An arginine on one of the target's helices, paired with two binder glutamates and flanked by a tyrosine and a leucine, was the most distinctive residue of the site. The target was the carrier domain of beauvericin nonribosomal cyclodepsipeptide synthetase from Beauveria bassiana, and the binder was an antibody Fv. All structures and binding outcomes described here were computed, and none came from an assay.

Target sequence: TLETGPEARLKEVWLQSFNLEPASPKCGASFFELGGDSITAIKMVNMARAAGLELKVSDIFQNPTLARLQAVMSGDS

Starting design: VH: QVQLVQSGAEVKKPGASVKVSCKGSGYDFEYYYIHWVRQAPGQRLEWIGEILPVNGNIKYNQKFKGRVTLTVDISASTAYMELSSLRSEDTAVYYCAREDELPGNYLTLNIWGQGTLVTVSS VL: DVVMTQSPLSLPVTPGEPASISCRSSQSLLLSEDNNLLNWYLQKPGQSPQLLIYGASNRASGVPDRFSGSGSGTDFTLKISRVEAEDVGVYYCMQARHNPWTFGQGTKVEIK

Predicted starting complex, target first:
């Protein structure tokens, strides 16, 4: 199959939102540490929707690291 | 050097409350979850809850909901755990720990405070 | 709550010999295909827990290579290839996949 799973698609959204390389040590940093704000969160939601993901701004603020956000998308953290 | 330093040991009577502090240094305190974990004598570690300082987002283990309150003072880089209506079975060492997301995106409790012994006796 | 079950609970070892500790979870700890949110901690006598292994198989910074972790889903193992005196303490597995986060009962490793 050519389709990636939701965790991988969310990672791509995260990387693009903060202009990060996949191997960057900053990939695990908090949304807030990376300079994220409500505008960043809205852009992430829009990119996520384009990638077929259901993401809310509140999900991001309550789960401000990639692994936490992936866990919410997969059920529970 | 990232550190978590906790307040000193406490002796309390049943029915009282205790508030344990956890001061973080060497990192941007507000952006990392602080978790609280306790260990009664000879017992396993037990997760109490978590707080994200920047927005006050909190989750509690339902076992403690109603008796535990987590707060932070960002200007002091300090997290607090208050446990009320103390019982003898609350005698334990209480730890704070900072959540780290390690390479490969793994959630961990990597940095721990030194622990605070709370003794509840009549 | 996800139940974490360790075996054995007590593990007396002769220095220089291998040791193996099992941890089973009541639910899968996979976040993604290869990402297990299972961590191992060592609590030496009188000390706070310290992270040994994260993500089932990754050694934390400063942890000797005699420690290794394996497993996936619900069944995990921590191995010490040659036990040394400083390895004495209680070993805990902990899951960070499901709320609330939960620990195993602990395995006390001691020199016999």

Binder residues carry the prefix H: (heavy chain) or L: (light chain), while target residues, such as that arginine, R68, carry none. Numbering is sequential along each chain. Each variant was compared with the parent sequence, meaning the best design up to that point.

## Trial 1: H:V54I

Taken alone, the H:V54I variant was predicted to bind far more tightly than the starting design. Both side chains at this CDR-H2 position rested against F32, and the extra carbon of isoleucine probably covered the aromatic ring better. Elsewhere, L:R97 gained a salt bridge with D76, and L:H98 came to lie against the same aspartate. The variant became the parent sequence.

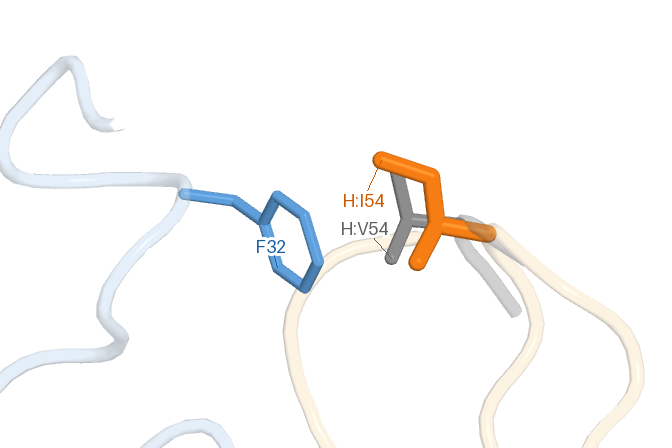
H:V54I beside F32, with the old side chain in gray, the new one in orange and the target in blue. Dashes in these pictures mark polar contacts in a single prediction; only those that persist from model to model count as bonds in the text.

## Trial 2: H:E101V + H:N105D

Introduced together, H:E101V + H:N105D were a large setback for predicted binding. In the parent's CDR-H3, H:E101 had touched G28, T65 and A67 and hydrogen-bonded to T65 and the A67 backbone, while H:N105 lay against L66. Valine cannot make those hydrogen bonds, but the variant could not be placed reliably on the target, so its contacts were unknown.

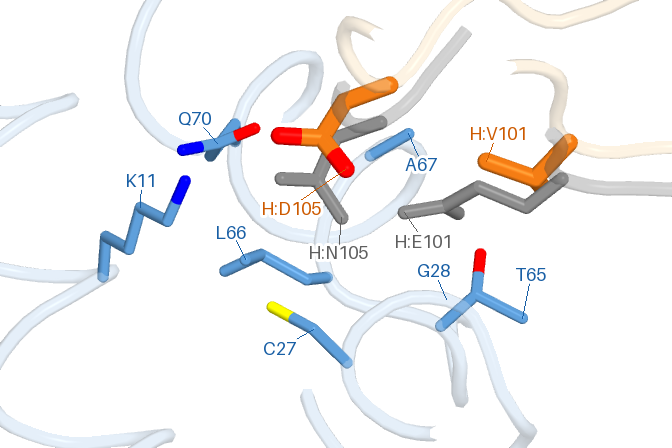
H:E101V + H:N105D near G28, T65, L66 and A67.

## Trial 3: H:N57L

H:N57L likely made the binder looser than the parent sequence. Leucine preserved this CDR-H2 position's contact with Q62, although it may have been a poorer neighbor for a polar glutamine. Farther away, H:Y31 and H:Y32 lost their hydrogen bonds with S30, and the positive H:K59 ended up near R68.

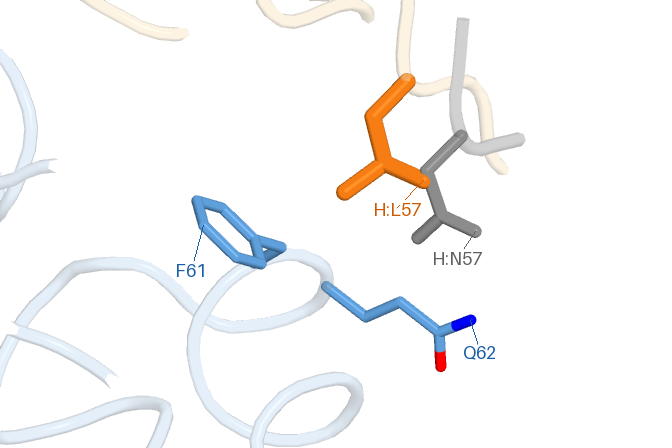
H:N57L beside F61 and Q62.

## Trial 4: H:N105D

Once H:N105D alone was in the sequence, expected affinity was much lower. The asparagine had rested on L66, and no dependable bound structure emerged with aspartate. Because the two residues are nearly the same shape, the result suggested a preference for the neutral amide, which can donate hydrogen bonds and is less costly to bury than a carboxylate.

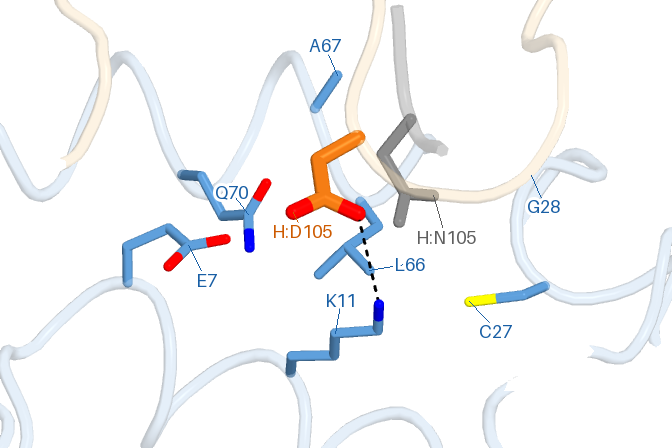
H:N105D near K11, C27, L66 and A67.

## Trial 5: H:N105L + L:R97Y

H:N105L + L:R97Y was computed to be strongly unfavorable for binding. The pair replaced the amide next to L66 with a hydrocarbon and removed the CDR-L3 arginine that had formed a salt bridge with D76. The variant's position on the target was uncertain, and either change could have been responsible.

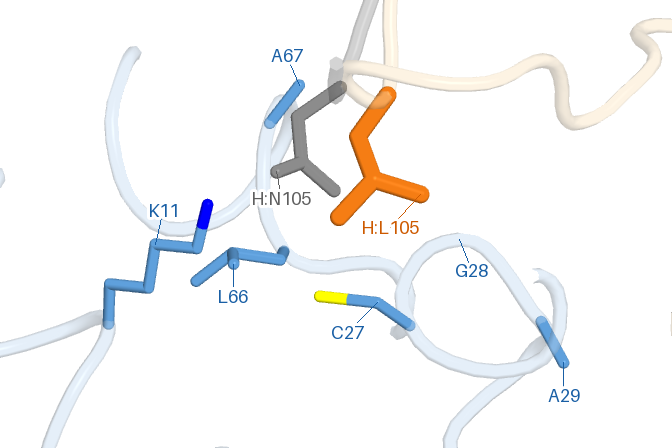
H:N105L near C27, G28 and L66, with the variant laid onto the parent's pose.

## Trial 6: H:E50N + L:S32N

The H:E50N + L:S32N variant was modelled as binding much less strongly than the parent sequence. H:E50 in CDR-H2 had formed a salt bridge with R68, and L:S32 in CDR-L1 had touched E7. Loss of the charge pair was a plausible cause, but the changes were not separated and gave no trustworthy complex to inspect.

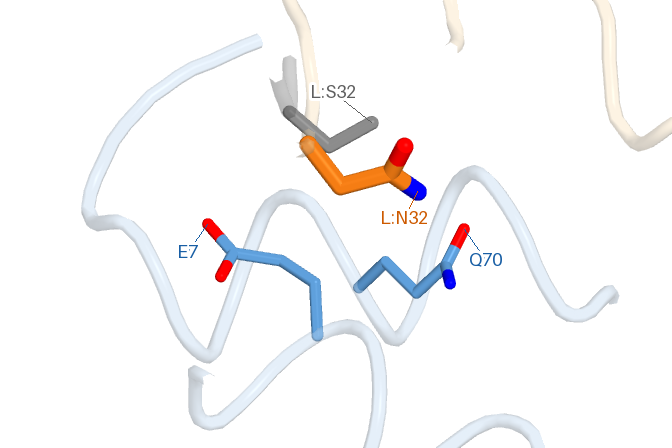
L:S32N beside E7 and Q70.

## Trial 7: L:N99R

On its own, L:N99R was predicted to loosen binding. The CDR-L3 asparagine had hydrogen-bonded to the backbone of S77. Arginine still touched S77 but lacked that bond, and it brought a positive charge close to R68, where repulsion probably added to the cost.

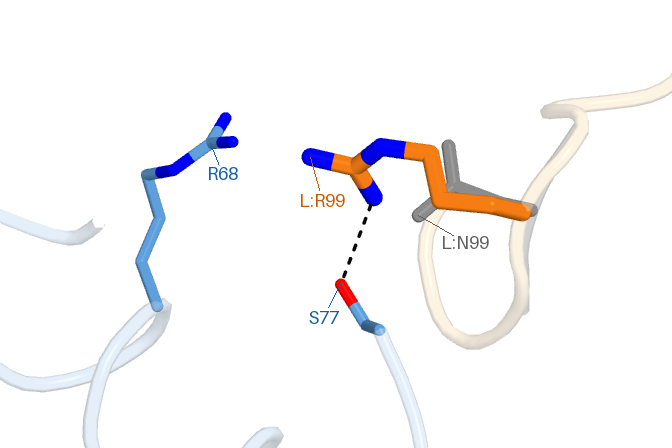
L:N99R near R68 and S77.

## Trial 8: L:H98Y + L:N99T

Introduced into this binder, L:H98Y + L:N99T was an improvement for computed binding. Tyrosine lay against D76 as histidine had. The binder's backbone hydrogen bond to D76 shifted from L:H98 to L:T99, and the bond from L:N99 to S77 disappeared. A larger ring beside a small neutral residue may have fitted the target's C-terminal tail better, though neither change could be credited alone. Both entered the parent sequence.

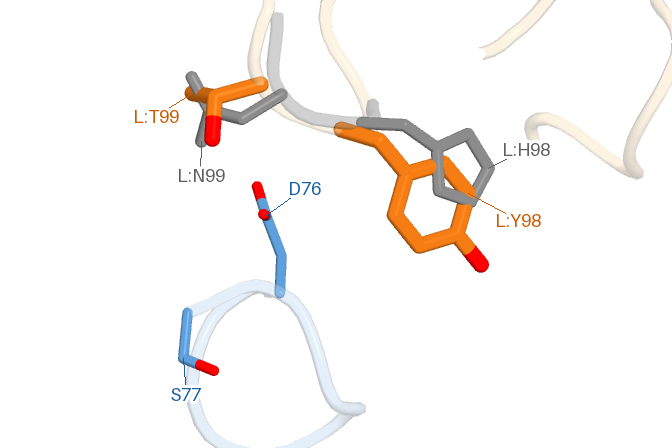
L:H98Y + L:N99T beside D76 and S77.

## Trial 9: H:E50Q

H:E50Q likely produced a far looser binder. The salt bridge with R68 gave way to a hydrogen bond, and H:Y32 lost its bond to the S30 backbone. Glutamine retains the size of glutamate without the charge, so the result implied that R68 needed an acidic partner here, and that polarity alone was insufficient.

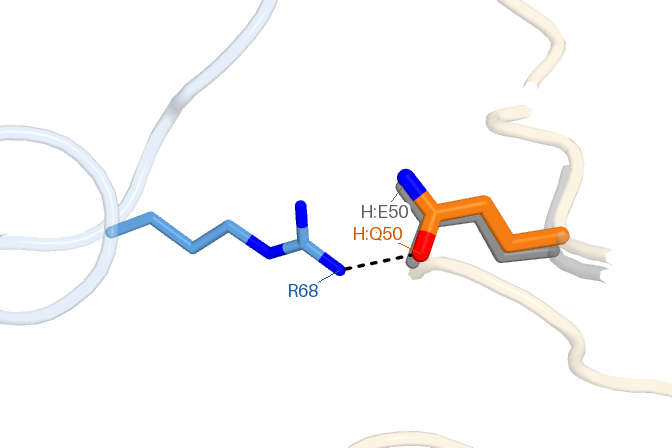
H:E50Q beside R68.

## Trial 10: H:N105D

With H:N105D placed in the updated parent sequence, predicted affinity again fell sharply. Asparagine had still been in contact with L66, and the aspartate variant again had no well-defined binding mode. The new CDR-L3 residues evidently did not compensate for this change in CDR-H3.

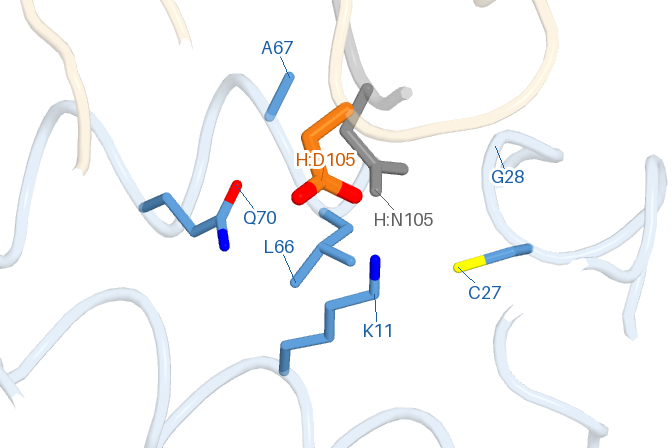
H:N105D near C27, G28, L66 and Q70.

## Trial 11: H:Y31F + H:Y33R

H:Y31F + H:Y33R, both in CDR-H1, was unfavorable for modelled binding. H:F31 stayed against F32 and E33, but it and H:Y32 no longer engaged S30, and H:N57 stopped resting on Q62. H:R33 kept the hydrogen bond to the Q62 backbone and the contact with R68, now between two positive side chains, with H:K59 also close by. This crowding of like charges may have contributed to the loss.

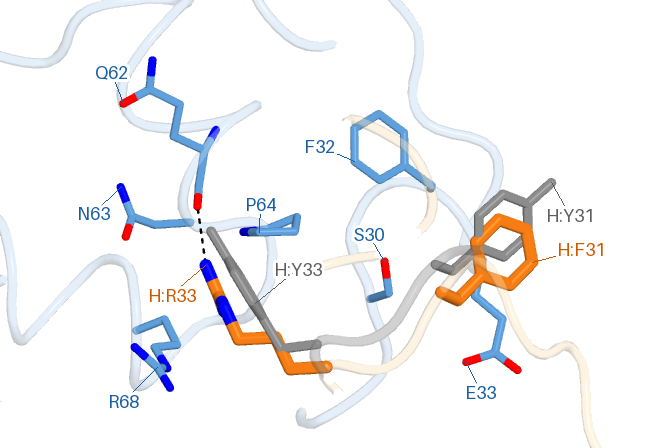
H:Y31F + H:Y33R near S30, F32, E33, Q62 and R68.

## Trial 12: H:D28T + H:Y33F

The H:D28T + H:Y33F variant was predicted to bind more strongly than the parent sequence. In CDR-H1, H:D28 had held a negative charge near E33, whereas neutral threonine only grazed it. H:F33 remained against R68 but gave up the tyrosine's hydrogen bond to the Q62 backbone. Meanwhile H:N57 gained bonds to the backbone and side chain of Q62, and H:E101 fitted less closely against T65. Reduced repulsion, the rearranged bonds or both could explain the gain, and the pair was carried forward.

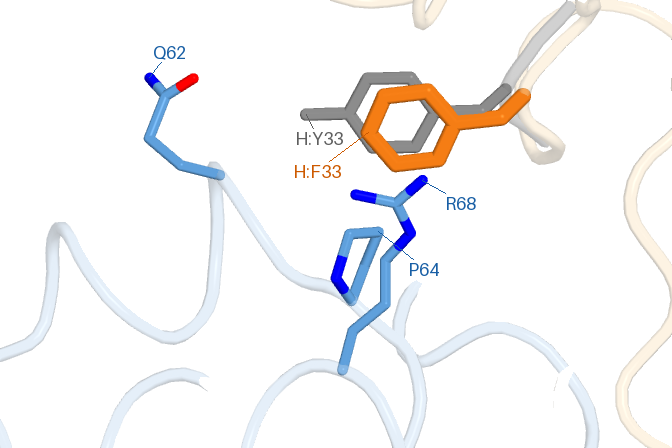
H:Y33F near Q62, P64 and R68.

## Trial 13: H:K59N + L:N35L

Taken as a pair, H:K59N + L:N35L was expected to weaken binding greatly. The CDR-H2 change removed a glancing contact with S77, and the CDR-L1 change added one with Q70. These marginal contacts did not explain so large a drop. The effect may have been indirect, since H:N57 lost much of its hold on Q62 and L:L31 parted from A67.

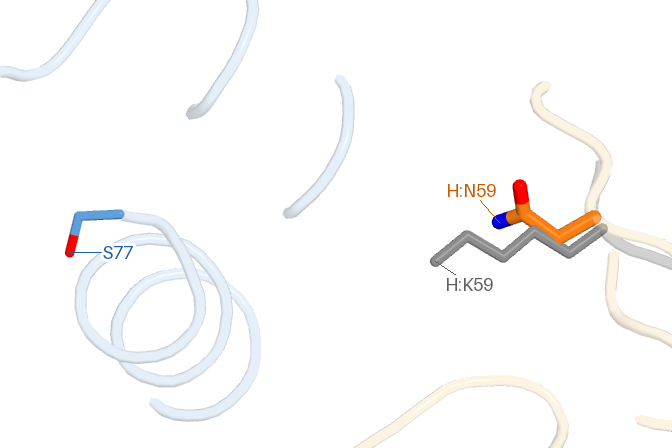
H:K59N near S77.

## Trial 14: H:F33L + L:L31F

In this binder, H:F33L + L:L31F was a major setback for predicted binding. H:L33 still met R68, but without a flat ring to offer the arginine. In CDR-L1, L:L31 had spanned A67, Q70 and A71, whereas phenylalanine missed A67. H:N57 also separated from Q62, and H:K59 drew near R68. Either new side chain might have disturbed the fit against this helix.

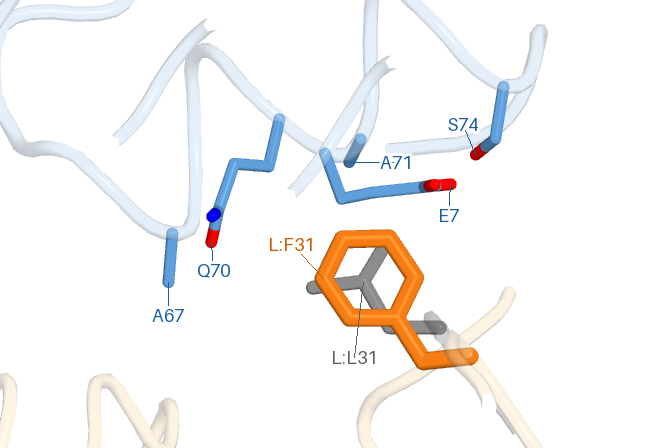
L:L31F near A67, Q70 and A71.

## Trial 15: H:K59N + H:N105L

H:K59N + H:N105L likely made the binder much looser. H:N59 lacked the lysine's faint contact with S77, while H:L105 remained on L66 and also reached C27. The added hydrophobic contact thus brought no net benefit, for reasons the contacts left unclear. Each change had appeared in an earlier unfavorable pair, but neither had been isolated.

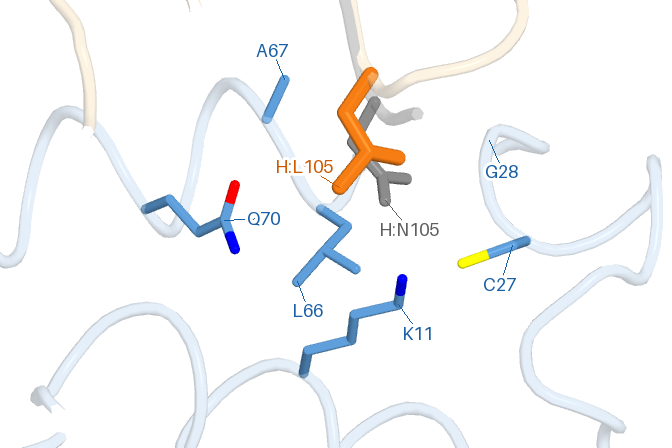
H:N105L near C27, L66 and A67.

## Trial 16: L:S32R + L:N35S

Once L:S32R + L:N35S was in CDR-L1, computed affinity was lower. Arginine touched E7 as serine had, but formed no salt bridge despite their opposite charges. Neither L:N35 nor L:S35 engaged the target consistently, so the contacts offered no clear reason for the decline.

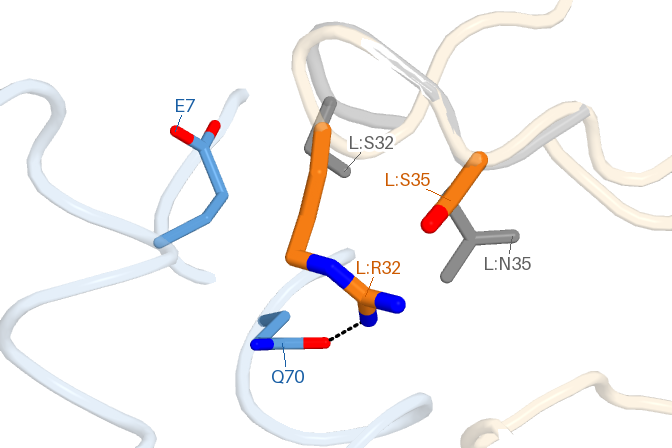
L:S32R + L:N35S near E7 and Q70.

## Trial 17: H:F33G + H:E101L

H:F33G + H:E101L was predicted to be highly unfavorable for binding. Glycine removed the ring that had lain against R68, and leucine could not reproduce the glutamate's hydrogen bonds to T65 and the A67 backbone. No reliable complex was obtained, and either loss could have mattered.

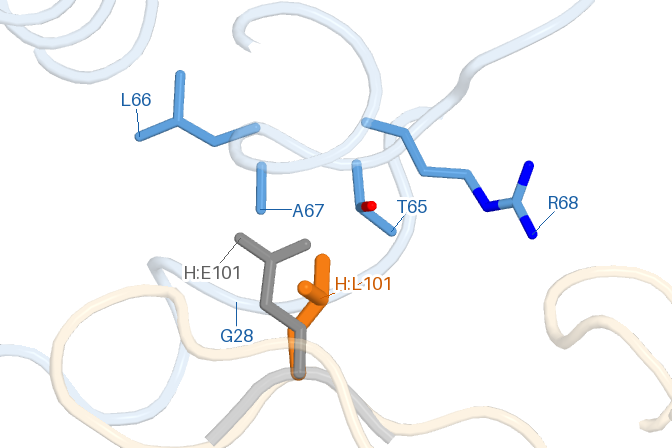
H:E101L near G28, T65 and A67, with the variant laid onto the parent's pose.

## Trial 18: L:L31Y

The L:L31Y variant was modelled as binding far less strongly than the parent sequence. Tyrosine reached E7 and hydrogen-bonded to Q70, but abandoned the leucine's contacts with A67 and A71. Elsewhere, H:E101 gained a bond to the L66 backbone, H:N105 met A67, and H:N57 lost its bond to the Q62 side chain. The new contacts apparently could not replace the fit of a compact aliphatic residue over the alanines, a reading consistent with the earlier pair containing L:L31F.

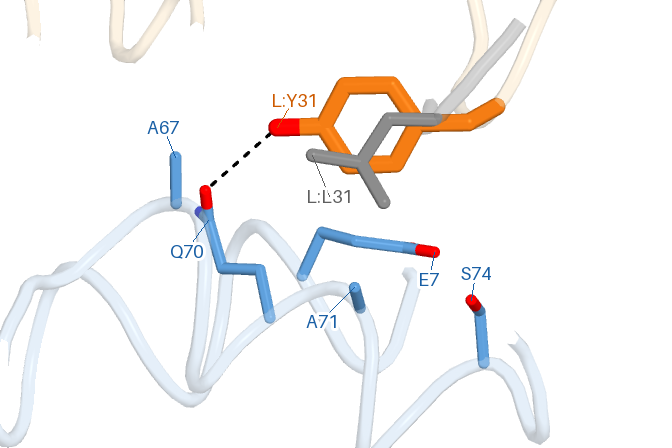
L:L31Y near E7, A67, Q70 and A71.

## The best design and the target's preferences

The best design was that of trial 12, which carried H:D28T + H:Y33F + H:V54I + L:H98Y + L:N99T and was predicted to bind far better than the starting design.

Final design: VH: QVQLVQSGAEVKKPGASVKVSCKGSGYTFEYYFIHWVRQAPGQRLEWIGEILPINGNIKYNQKFKGRVTLTVDISASTAYMELSSLRSEDTAVYYCAREDELPGNYLTLNIWGQGTLVTVSS VL: DVVMTQSPLSLPVTPGEPASISCRSSQSLLLSEDNNLLNWYLQKPGQSPQLLIYGASNRASGVPDRFSGSGSGTDFTLKISRVEAEDVGVYYCMQARYTPWTFGQGTKVEIK

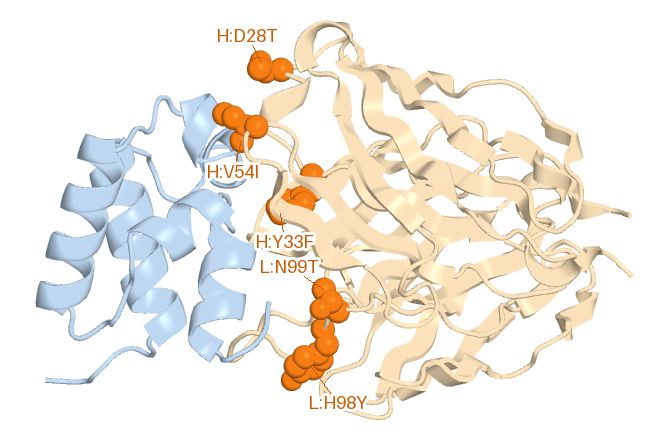
The whole final complex, with the target in pale blue, the binder in pale orange and side chains that differ from the start as orange spheres.

The predictions favored an acidic and aromatic setting for R68, with salt bridges from H:E50 and H:E99, a ring at H:F33 and H:L107 alongside. The evidence was clearest for the charge on H:E50. Along the same helix, they favored the neutral amide of H:N105 against L66 and the aliphatic L:L31 across A67, Q70 and A71. H:E101 supplied hydrogen bonds to T65 and the A67 backbone, although it was only replaced in pairs.

Around that core, the predictions favored the larger branched side chain of H:I54 on F32 and the polar H:N57 at Q62. H:Y31 and H:Y32 held the patch around S30 and E33. Paired changes supported a neutral H:T28 near E33, and an aromatic L:Y98 with a small L:T99 near D76.

The predictions argued against new positive charge near R68, neutralizing H:E50, aspartate in place of H:N105 and aromatic rings in place of L:L31. Less directly, they also disfavored hydrophobic replacements for H:E101 and H:N105.